# Fitting a minibinder to ribosomal protein uL22

A tyrosine stands out on one helix of uL22, a protein of the bacterial large ribosomal subunit. Beside its aromatic ring lies a patch of leucines and valines bordered by charged side chains, and a helical minibinder of 94 residues is modelled against this surface.

Target sequence: MEGKAISRYVRSSPRRARLVADLVRGLPVEEAYAVLQYCRKRAATPVLKTLRSAVSNALSSAGTLQLRVEDLRIAELRIDEGPSLKRFRAMSMGRVGRVRRRTSHITVVVTSATGRV

Starting binder: SEREEKIEKLREIIEEVERRGEITSEDLREIVRLFASLNFPSKAKEFKRILDEALELDEEDEENPRRRERKRKSIIRKLRKLFDEIFEEYRRNQ

In silico complex, binder last:
């Protein structure tokens, strides 16, 4: 049984998101929740949100199978680079004040540990 | 005894990180997993601050290598001090 969620155009750089993703990739979901509570202030928030959505999707798909959060593990956690937001500071005559805001796409897939699909 | 094994593993990781003078993403992953599993509520705030600093460290590689190195040494020192305190508390409560 699988649950998948994707968060697109997240305003966190792929580098930051990958650091958080590396902390939890492959873990049982409950361990991942415990780890992420120590990382919630930064790039962890969108990773956690995407994980919760994937878990919710898996539980909804289980129907009468009595699937529980404790049965789930992270099967895939991928950070893809999204478009960069390019901005110019139009009021800074004679000085280039360019700000690049990187975005990320976060993909989470959770699966049951029992192997029931 | 499982708790003792986790505490000893955590001690070994911290000592190796200090000896190498480097902290990898794999080191951080294992440290966070062990800390979360062992659950030290009195130290949770301080650990969270250190972890936030460690995650920010990679951002600074692109801008200032000397500042990055100073921050790395500071993070490792803070981790060692934090976990020395944890190990002292654990020993007292045996």
């Amino acid at each position: 049984m699988e649950g998948k969620a994707i968060s697109r155009y997240v305003r966190s750089s792929p580098r930051r998101a990958r650091l958080v993703a590396d902390l939890v990739r492959g873990l049982p979901v409950e361990e991942a929740y415990a780890v992420l509570q120590y990382c919630r202030k930064r790039a962890a928030t969108p990773v956690l949100k995407t994980l919760r959505s994937a878990v919710s999707n898996a539980l909804s798909s289980a129907g009468t199978l009595q699937l529980r959060v404790e049965d789930l593990r992270i099967a895939e956690l991928r950070i893809d680079e999204g478009p960069s937001l390019k901005r110019f500071r139009a009021m800074s005559m004679g000085r280039v004040g360019r700000v690049r805001r990187r975005t990320s796409h976060i993909t989470v897939v959770v699966t049951s540990a029992t192997g029931r699909v | 005894s499982e708790r003792e094994e986790k505490i000893e593993k955590l001690r070994e990781i911290i000592e190796e990180v200090e000896r190498r003078g480097e902290i990898t993403s794999e080191d951080l992953r294992e440290i966070v997993r062990l800390f979360a599993s062992l659950n030290f509520p009195s130290k949770a705030k301080e650990f969270k601050r250190i972890l936030d600093e460690a995650l920010e460290l990679d951002e600074e590689d692109e801008e200032n290598p000397r500042r990055r190195e100073r921050k790395r040494k500071s993070i490792i020192r803070k981790l060692r001090k934090l976990f020395d305190e944890i190990f002292e508390e654990y020993r007292r409560n045996q």

All structures and binding effects here are computed, so experiments might tell a different story.

At the start, binder helices 2 and 3 surround target Y38 with F35, A36, F47, K48 and L51. Each variant is made from the working design, the best one so far. Mutations are always in the binder, and residues of uL22 are marked as the target's.

## Helices 2 and 3 along the target's leucines

What does A44W/L55W/E56D do to helix 3, where A44 grazes target Y38, L55 grazes target L19, L23 and C39, and E56 has no steady partner? Predicted affinity falls sharply. The model finds no reliable placement for the binder, perhaps because two tryptophans need more room than the interface offers.

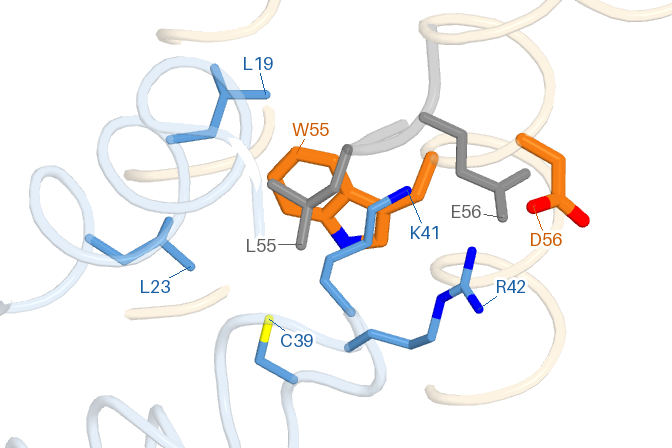
L55W and E56D near target L19, L23 and C39, with old side chains in gray, new ones in orange and target residues in blue. These views use one predicted model apiece and draw its polar contacts as dashes; the text follows the consensus of the predictions, so the two can differ.

On helix 2, R29 hydrogen-bonds to the backbone of target D22 and R25, while R33 lies against target L27 and forms a salt bridge with target E31. How does R29I/R33Y/L51F fare, which also alters a contact with target Y38? It is expected to be a much weaker binder. No dependable pose emerges. Isoleucine and tyrosine cannot reproduce the arginines' charged interactions, a plausible cause, though L51F may contribute.

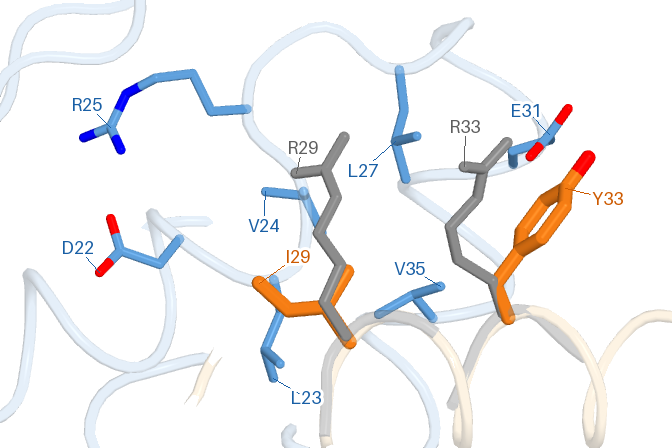
R29I and R33Y laid onto the earlier pose, with target D22, R25, L27 and E31.

S25, on helix 2, has no regular contact. What if it changes along with the R33 salt bridge and the lightly touching L55, in S25E/R33K/L55F? By the model, binding is far less likely, and the binder's position becomes uncertain. Keeping a positive charge at position 33 is apparently not enough in this combination.

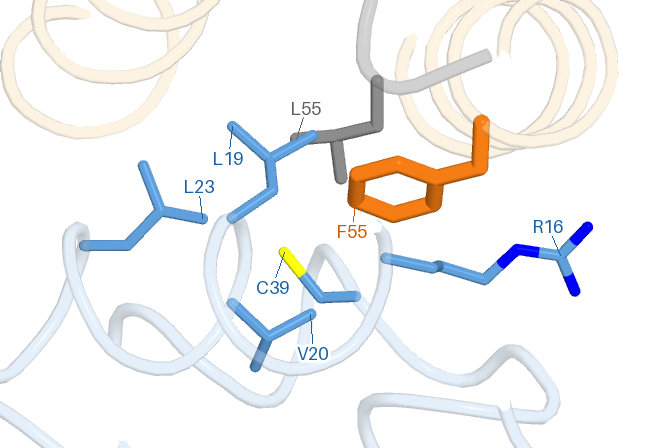
L55F among target L19, V20, L23 and C39.

R33H/K48Y/L55F revisits two of those positions and replaces K48, which rests on target Y38. How do three rings suit the site? Predicted affinity falls steeply, leaving no trustworthy pose to inspect. Histidine is short and mostly uncharged, so it probably substitutes poorly for arginine, and the other rings may crowd the interface.

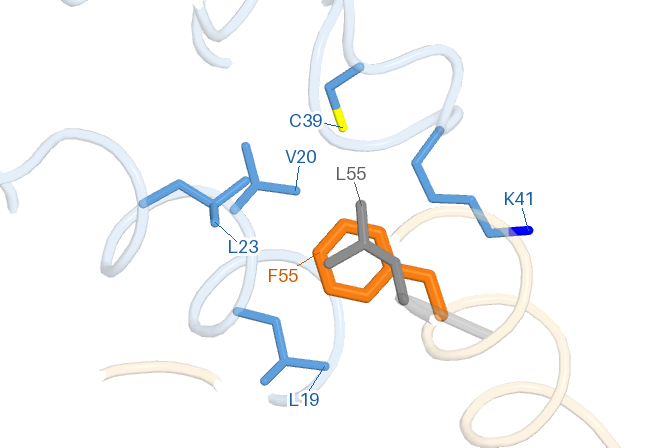
L55F with target L19, L23, C39 and K41.

## The rim near target R40, L19 and R15

Can E56Q matter, when E56 holds no steady contact? Predicted affinity rises, and this variant becomes the working design. Q56 only brushes target R40, but binder D52 gains a salt bridge to that arginine and A36 reaches target V35. Meanwhile R29 loses its packing with target L23, and E62 its bridge to target R15. Removing a charge may let the interface settle differently, though the contacts give no clear explanation.

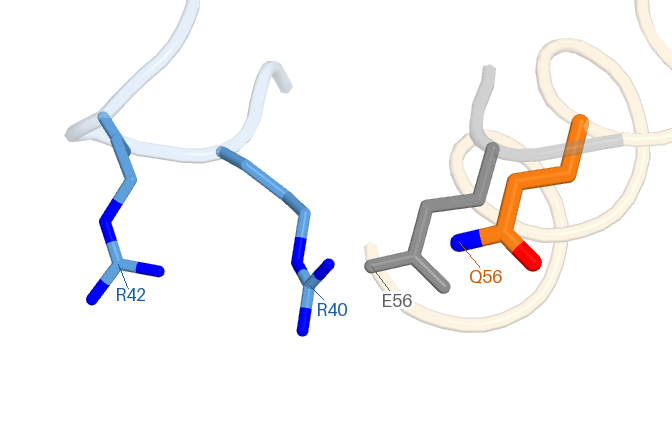
E56Q beside target R40 and R42.

Neither V17, on helix 1, nor S25 steadily touches the target, while E59, on helix 3, now lies against target R15 and L19. What follows from V17A/S25I/E59W? The variant is expected to be a stronger binder, and all three mutations carry forward. I25 and W59 both meet target L19, R29 regains target L23, and D58 pairs with target R15. Covering an exposed leucine with nonpolar side chains is a likely benefit, although no single mutation can take the credit.

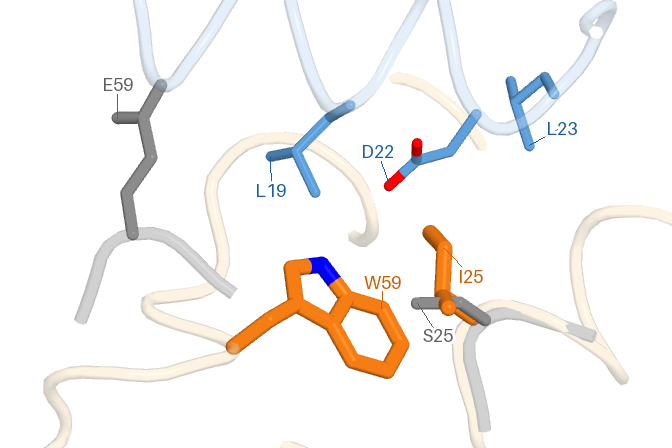
E59W and S25I with target L19, D22 and L23, the old binder laid onto the new pose.

I13V/D58L/W59E changes a helix 1 residue with no target partner, the aspartate paired with target R15, and the tryptophan on target L19. Where does that lead? Predicted affinity rises again, giving a new working design. L58 takes over target L19, while the restored E59 makes a backbone hydrogen bond with target R15 and a salt bridge with target R16. I25 also extends to target L23. The chemistry seems better sorted, with leucine facing leucine and glutamate facing arginines.

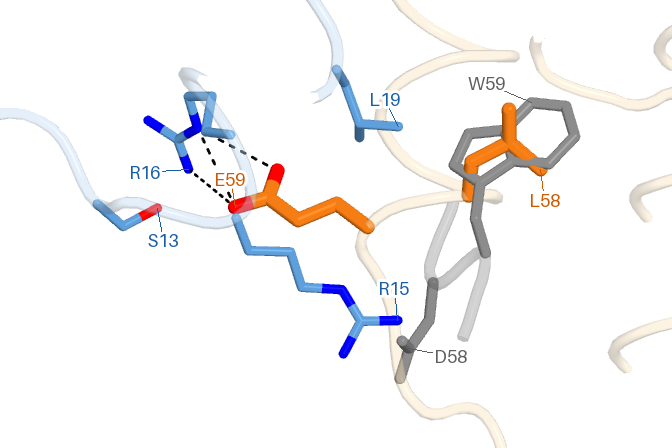
W59E and D58L with target R15, R16 and L19, the old binder laid onto the new pose.

## Around target L23

R29 now holds the backbone of target D22 and R25 and lies across target L23 and L27. L51 touches target Y38, and L55 target L23. What happens when all three shorten, in R29I/L51V/L55V? The model makes binding much less likely. I29 still touches target D22 and L23, but its side chain cannot donate hydrogen bonds, and both valines scarcely reach the target. R33 leaves target E31 for the backbone of target L23 and R25, which suggests that this stretch favors a hydrogen-bond donor.

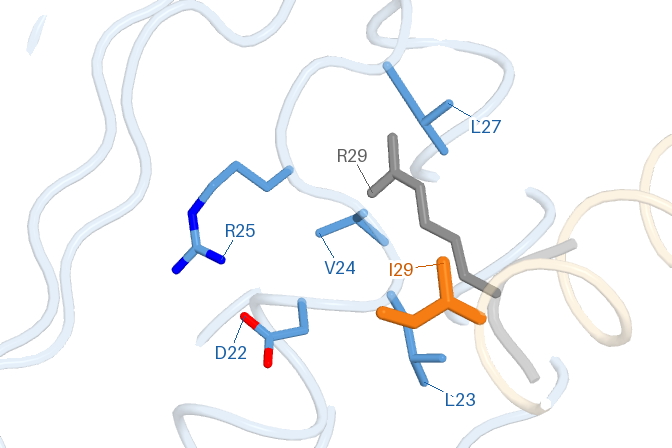
R29I beside target D22, L23, R25 and L27.

Small A36 fits against target A34 and Y38. What comes of changing it together with the backbone-binding R29 and with L55 on target L23, in R29I/A36L/L55R? There is a large fall in predicted affinity, and the binder cannot be placed with confidence. Lost hydrogen bonds, crowding at position 36 and a charge facing leucine are all possible causes.

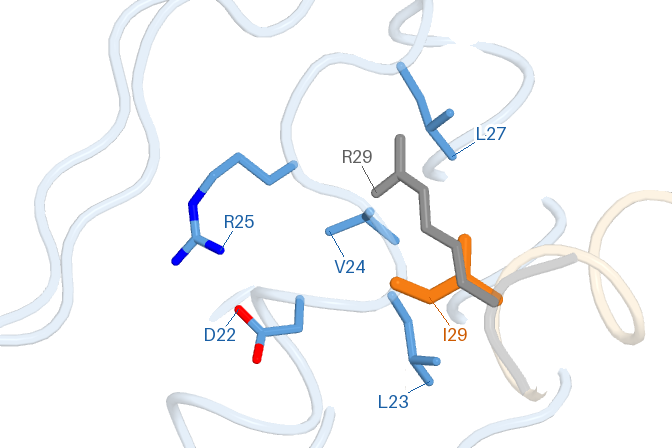
R29I laid onto the earlier pose, with target D22, L23 and R25.

I25 covers target L19 and L23. What is the effect of I25D alone? A weaker binder is expected. D25 finds no lasting contact and the pose shifts, with R29 losing its hydrogen bonds to the target backbone as R33 forms others nearby. A carboxylate is probably a poor neighbor for two leucines and the acidic target D22.

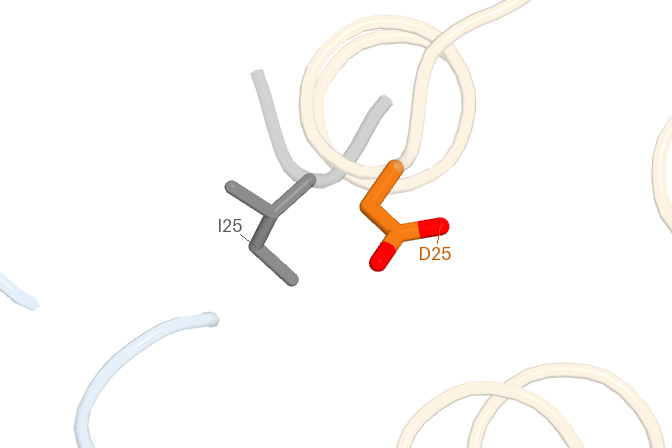
I25D, with the old binder laid onto the new pose and no target residue near enough to draw.

How does E22R/L55E/L58D perform, given that loop residue E22 has no steady contact, L55 sits on target L23 and L58 on target L19? Predicted affinity falls a long way, with no convincing complex. The likeliest reading is that two acids would have to shed water against a nonpolar patch, which is costly.

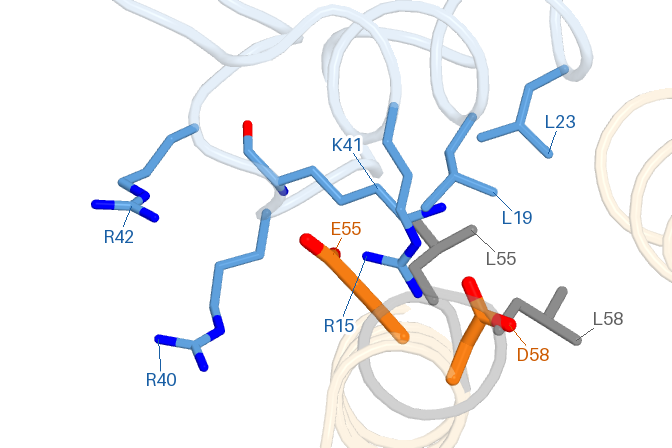
L55E and L58D with target R15, L19 and L23.

I25S/F35L/L55E alters two residues on the target's leucines and the phenylalanine against target Y38. What does the model make of it? It finds this variant far less likely to bind and settles on no pose. All three mutations remove nonpolar surface, so the cost may be shared.

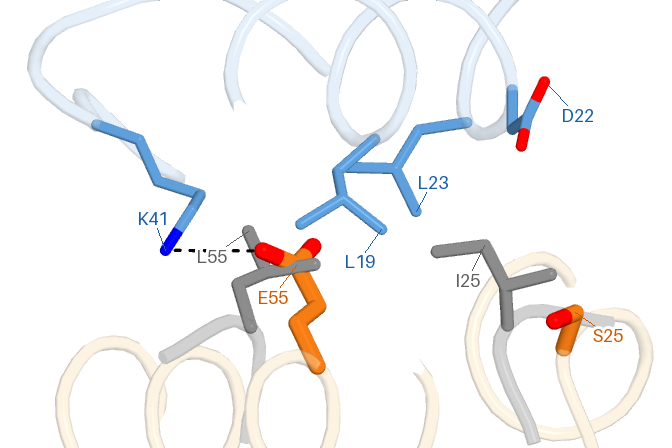
L55E and I25S near target L19, D22 and L23.

## Target Y38 and the flanking surface

L51 is one of the side chains around target Y38. What does L51V do by itself? Predicted affinity hardly moves, and the working design keeps its leucine. V51 only skims the tyrosine, while binder L28 settles against target L23. The large loss with R29I/L51V/L55V therefore probably comes from the other two mutations or from the combination.

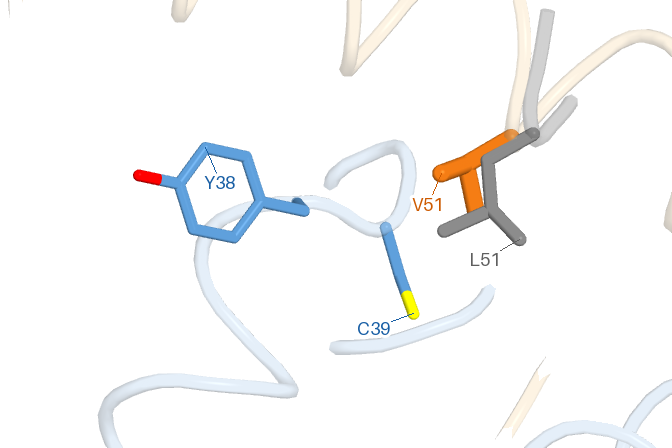
L51V next to target Y38 and C39.

And A36S, which adds a hydroxyl where alanine meets target A34 and Y38? The variant is expected to bind about as well and is not adopted. Serine keeps both contacts, presumably because it is nearly as small as alanine.

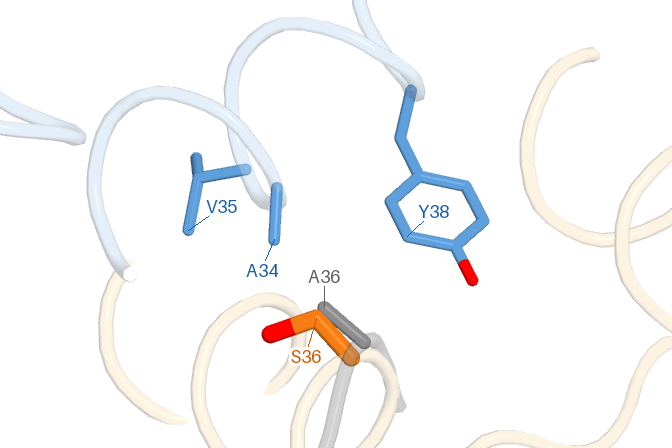
A36S against target A34, V35 and Y38.

E59 engages target R15 and R16. Does shortening it, in E59D, make a difference? By the model, binding is about equally likely, so glutamate stays. D59 keeps the backbone hydrogen bond and forms salt bridges with both arginines, whose flexible side chains seem to accommodate either acid.

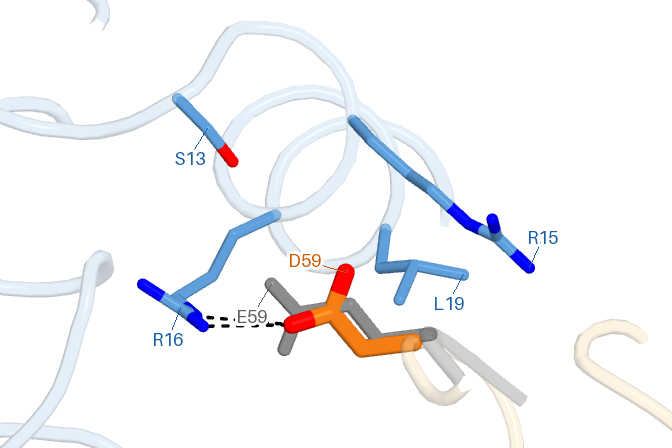
E59D with target S13, R15, R16 and L19.

L28, on helix 2, only grazes target L23, and R72 and F83, on helix 4, have no steady contact. What results from L28A/R72A/F83Y? Predicted affinity is roughly unchanged, and the working design stands. The new residues contact the target as little as the old. Elsewhere, I25 and L58 lose their leucine contacts, K48 meets target R40, R49 comes near that like charge, and D52 pairs with target K41. Gains may offset losses, but the contacts do not settle the matter.

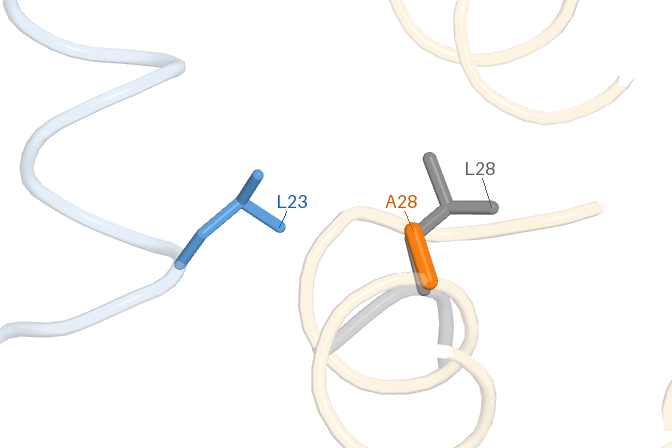
L28A beside target L23.

What about L51R/L55I/D61E, which replaces the leucines on target Y38 and L23 and a loop aspartate paired with target R15? A far weaker binder is expected, with no well-defined pose. A charged arginine in the nonpolar cluster is a reasonable suspect, although isoleucine's different branching at position 55 could also matter.

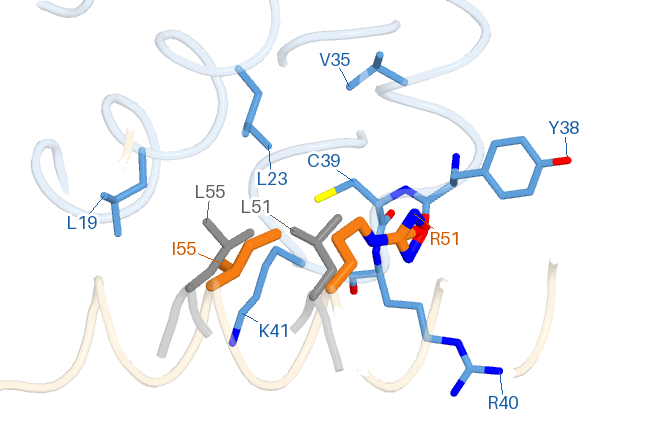
L51R and L55I with target L23, V35, Y38 and C39.

L28W/R33V/L51M changes a light contact with target L23, the arginine on target L27 and E31, and a neighbor of target Y38. How does it compare? Predicted affinity falls greatly. W28 reaches target L23, V35 and C39, but V33 touches target E31 without a salt bridge, and both M51 and A36 lose target Y38. The tryptophan may prop the surfaces apart, making its own contacts at the expense of others.

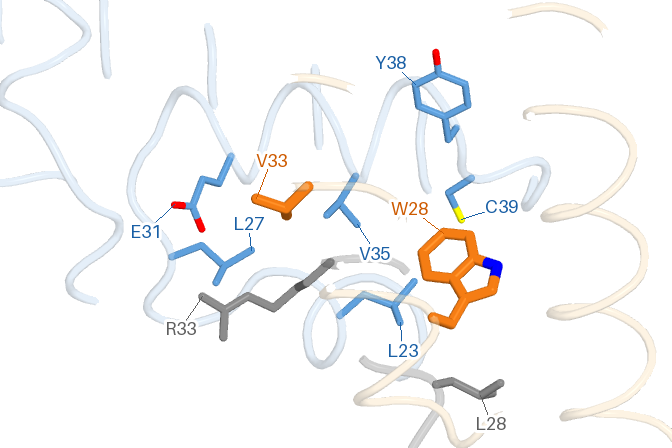
R33V and L28W with target L23, E31, V35 and Y38.

## The whole interface

The best design is I13V/V17A/S25I/E56Q/D58L, with position 59 back at its original glutamate. Its predicted affinity is far above that of the start, and the model is confident in its interface.

Final binder: SEREEKIEKLREVIEEAERRGEITIEDLREIVRLFASLNFPSKAKEFKRILDEALQLLEEDEENPRRRERKRKSIIRKLRKLFDEIFEEYRRNQ

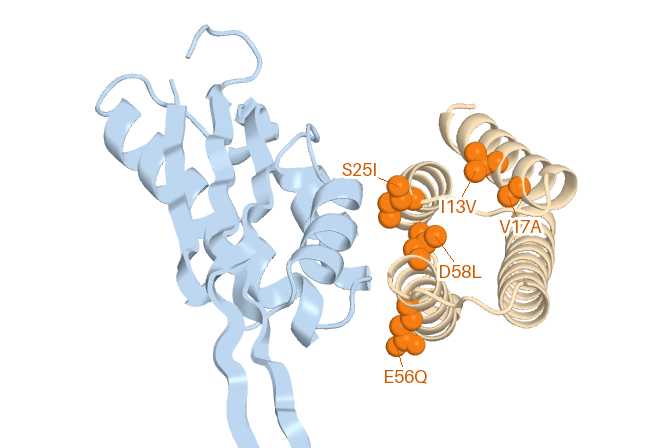
The final complex, with the target in pale blue, the binder in pale orange and side chains that differ from the start as orange spheres.

The predictions favor a binder that encloses target Y38 with V32, F35, A36, F47, K48 and L51, with serine tolerated at position 36 and valine at 51. They favor aliphatic side chains at binder positions 25, 55 and 58 to cover target L19 and L23. Around that center, the preferred design uses R29 to hold the target's backbone, R33 to pair with target E31, acids at 59 and 61 for target R15 and R16, and neutral glutamine at 56.

The predictions argue against charges facing the target's leucines, most directly at position 25, and more tentatively against extra bulk in the center. Every variant that replaces R29, R33 or L55 is expected to bind much more weakly. None of those positions is changed alone, so their separate contributions are uncertain, but the predictions favor keeping all three.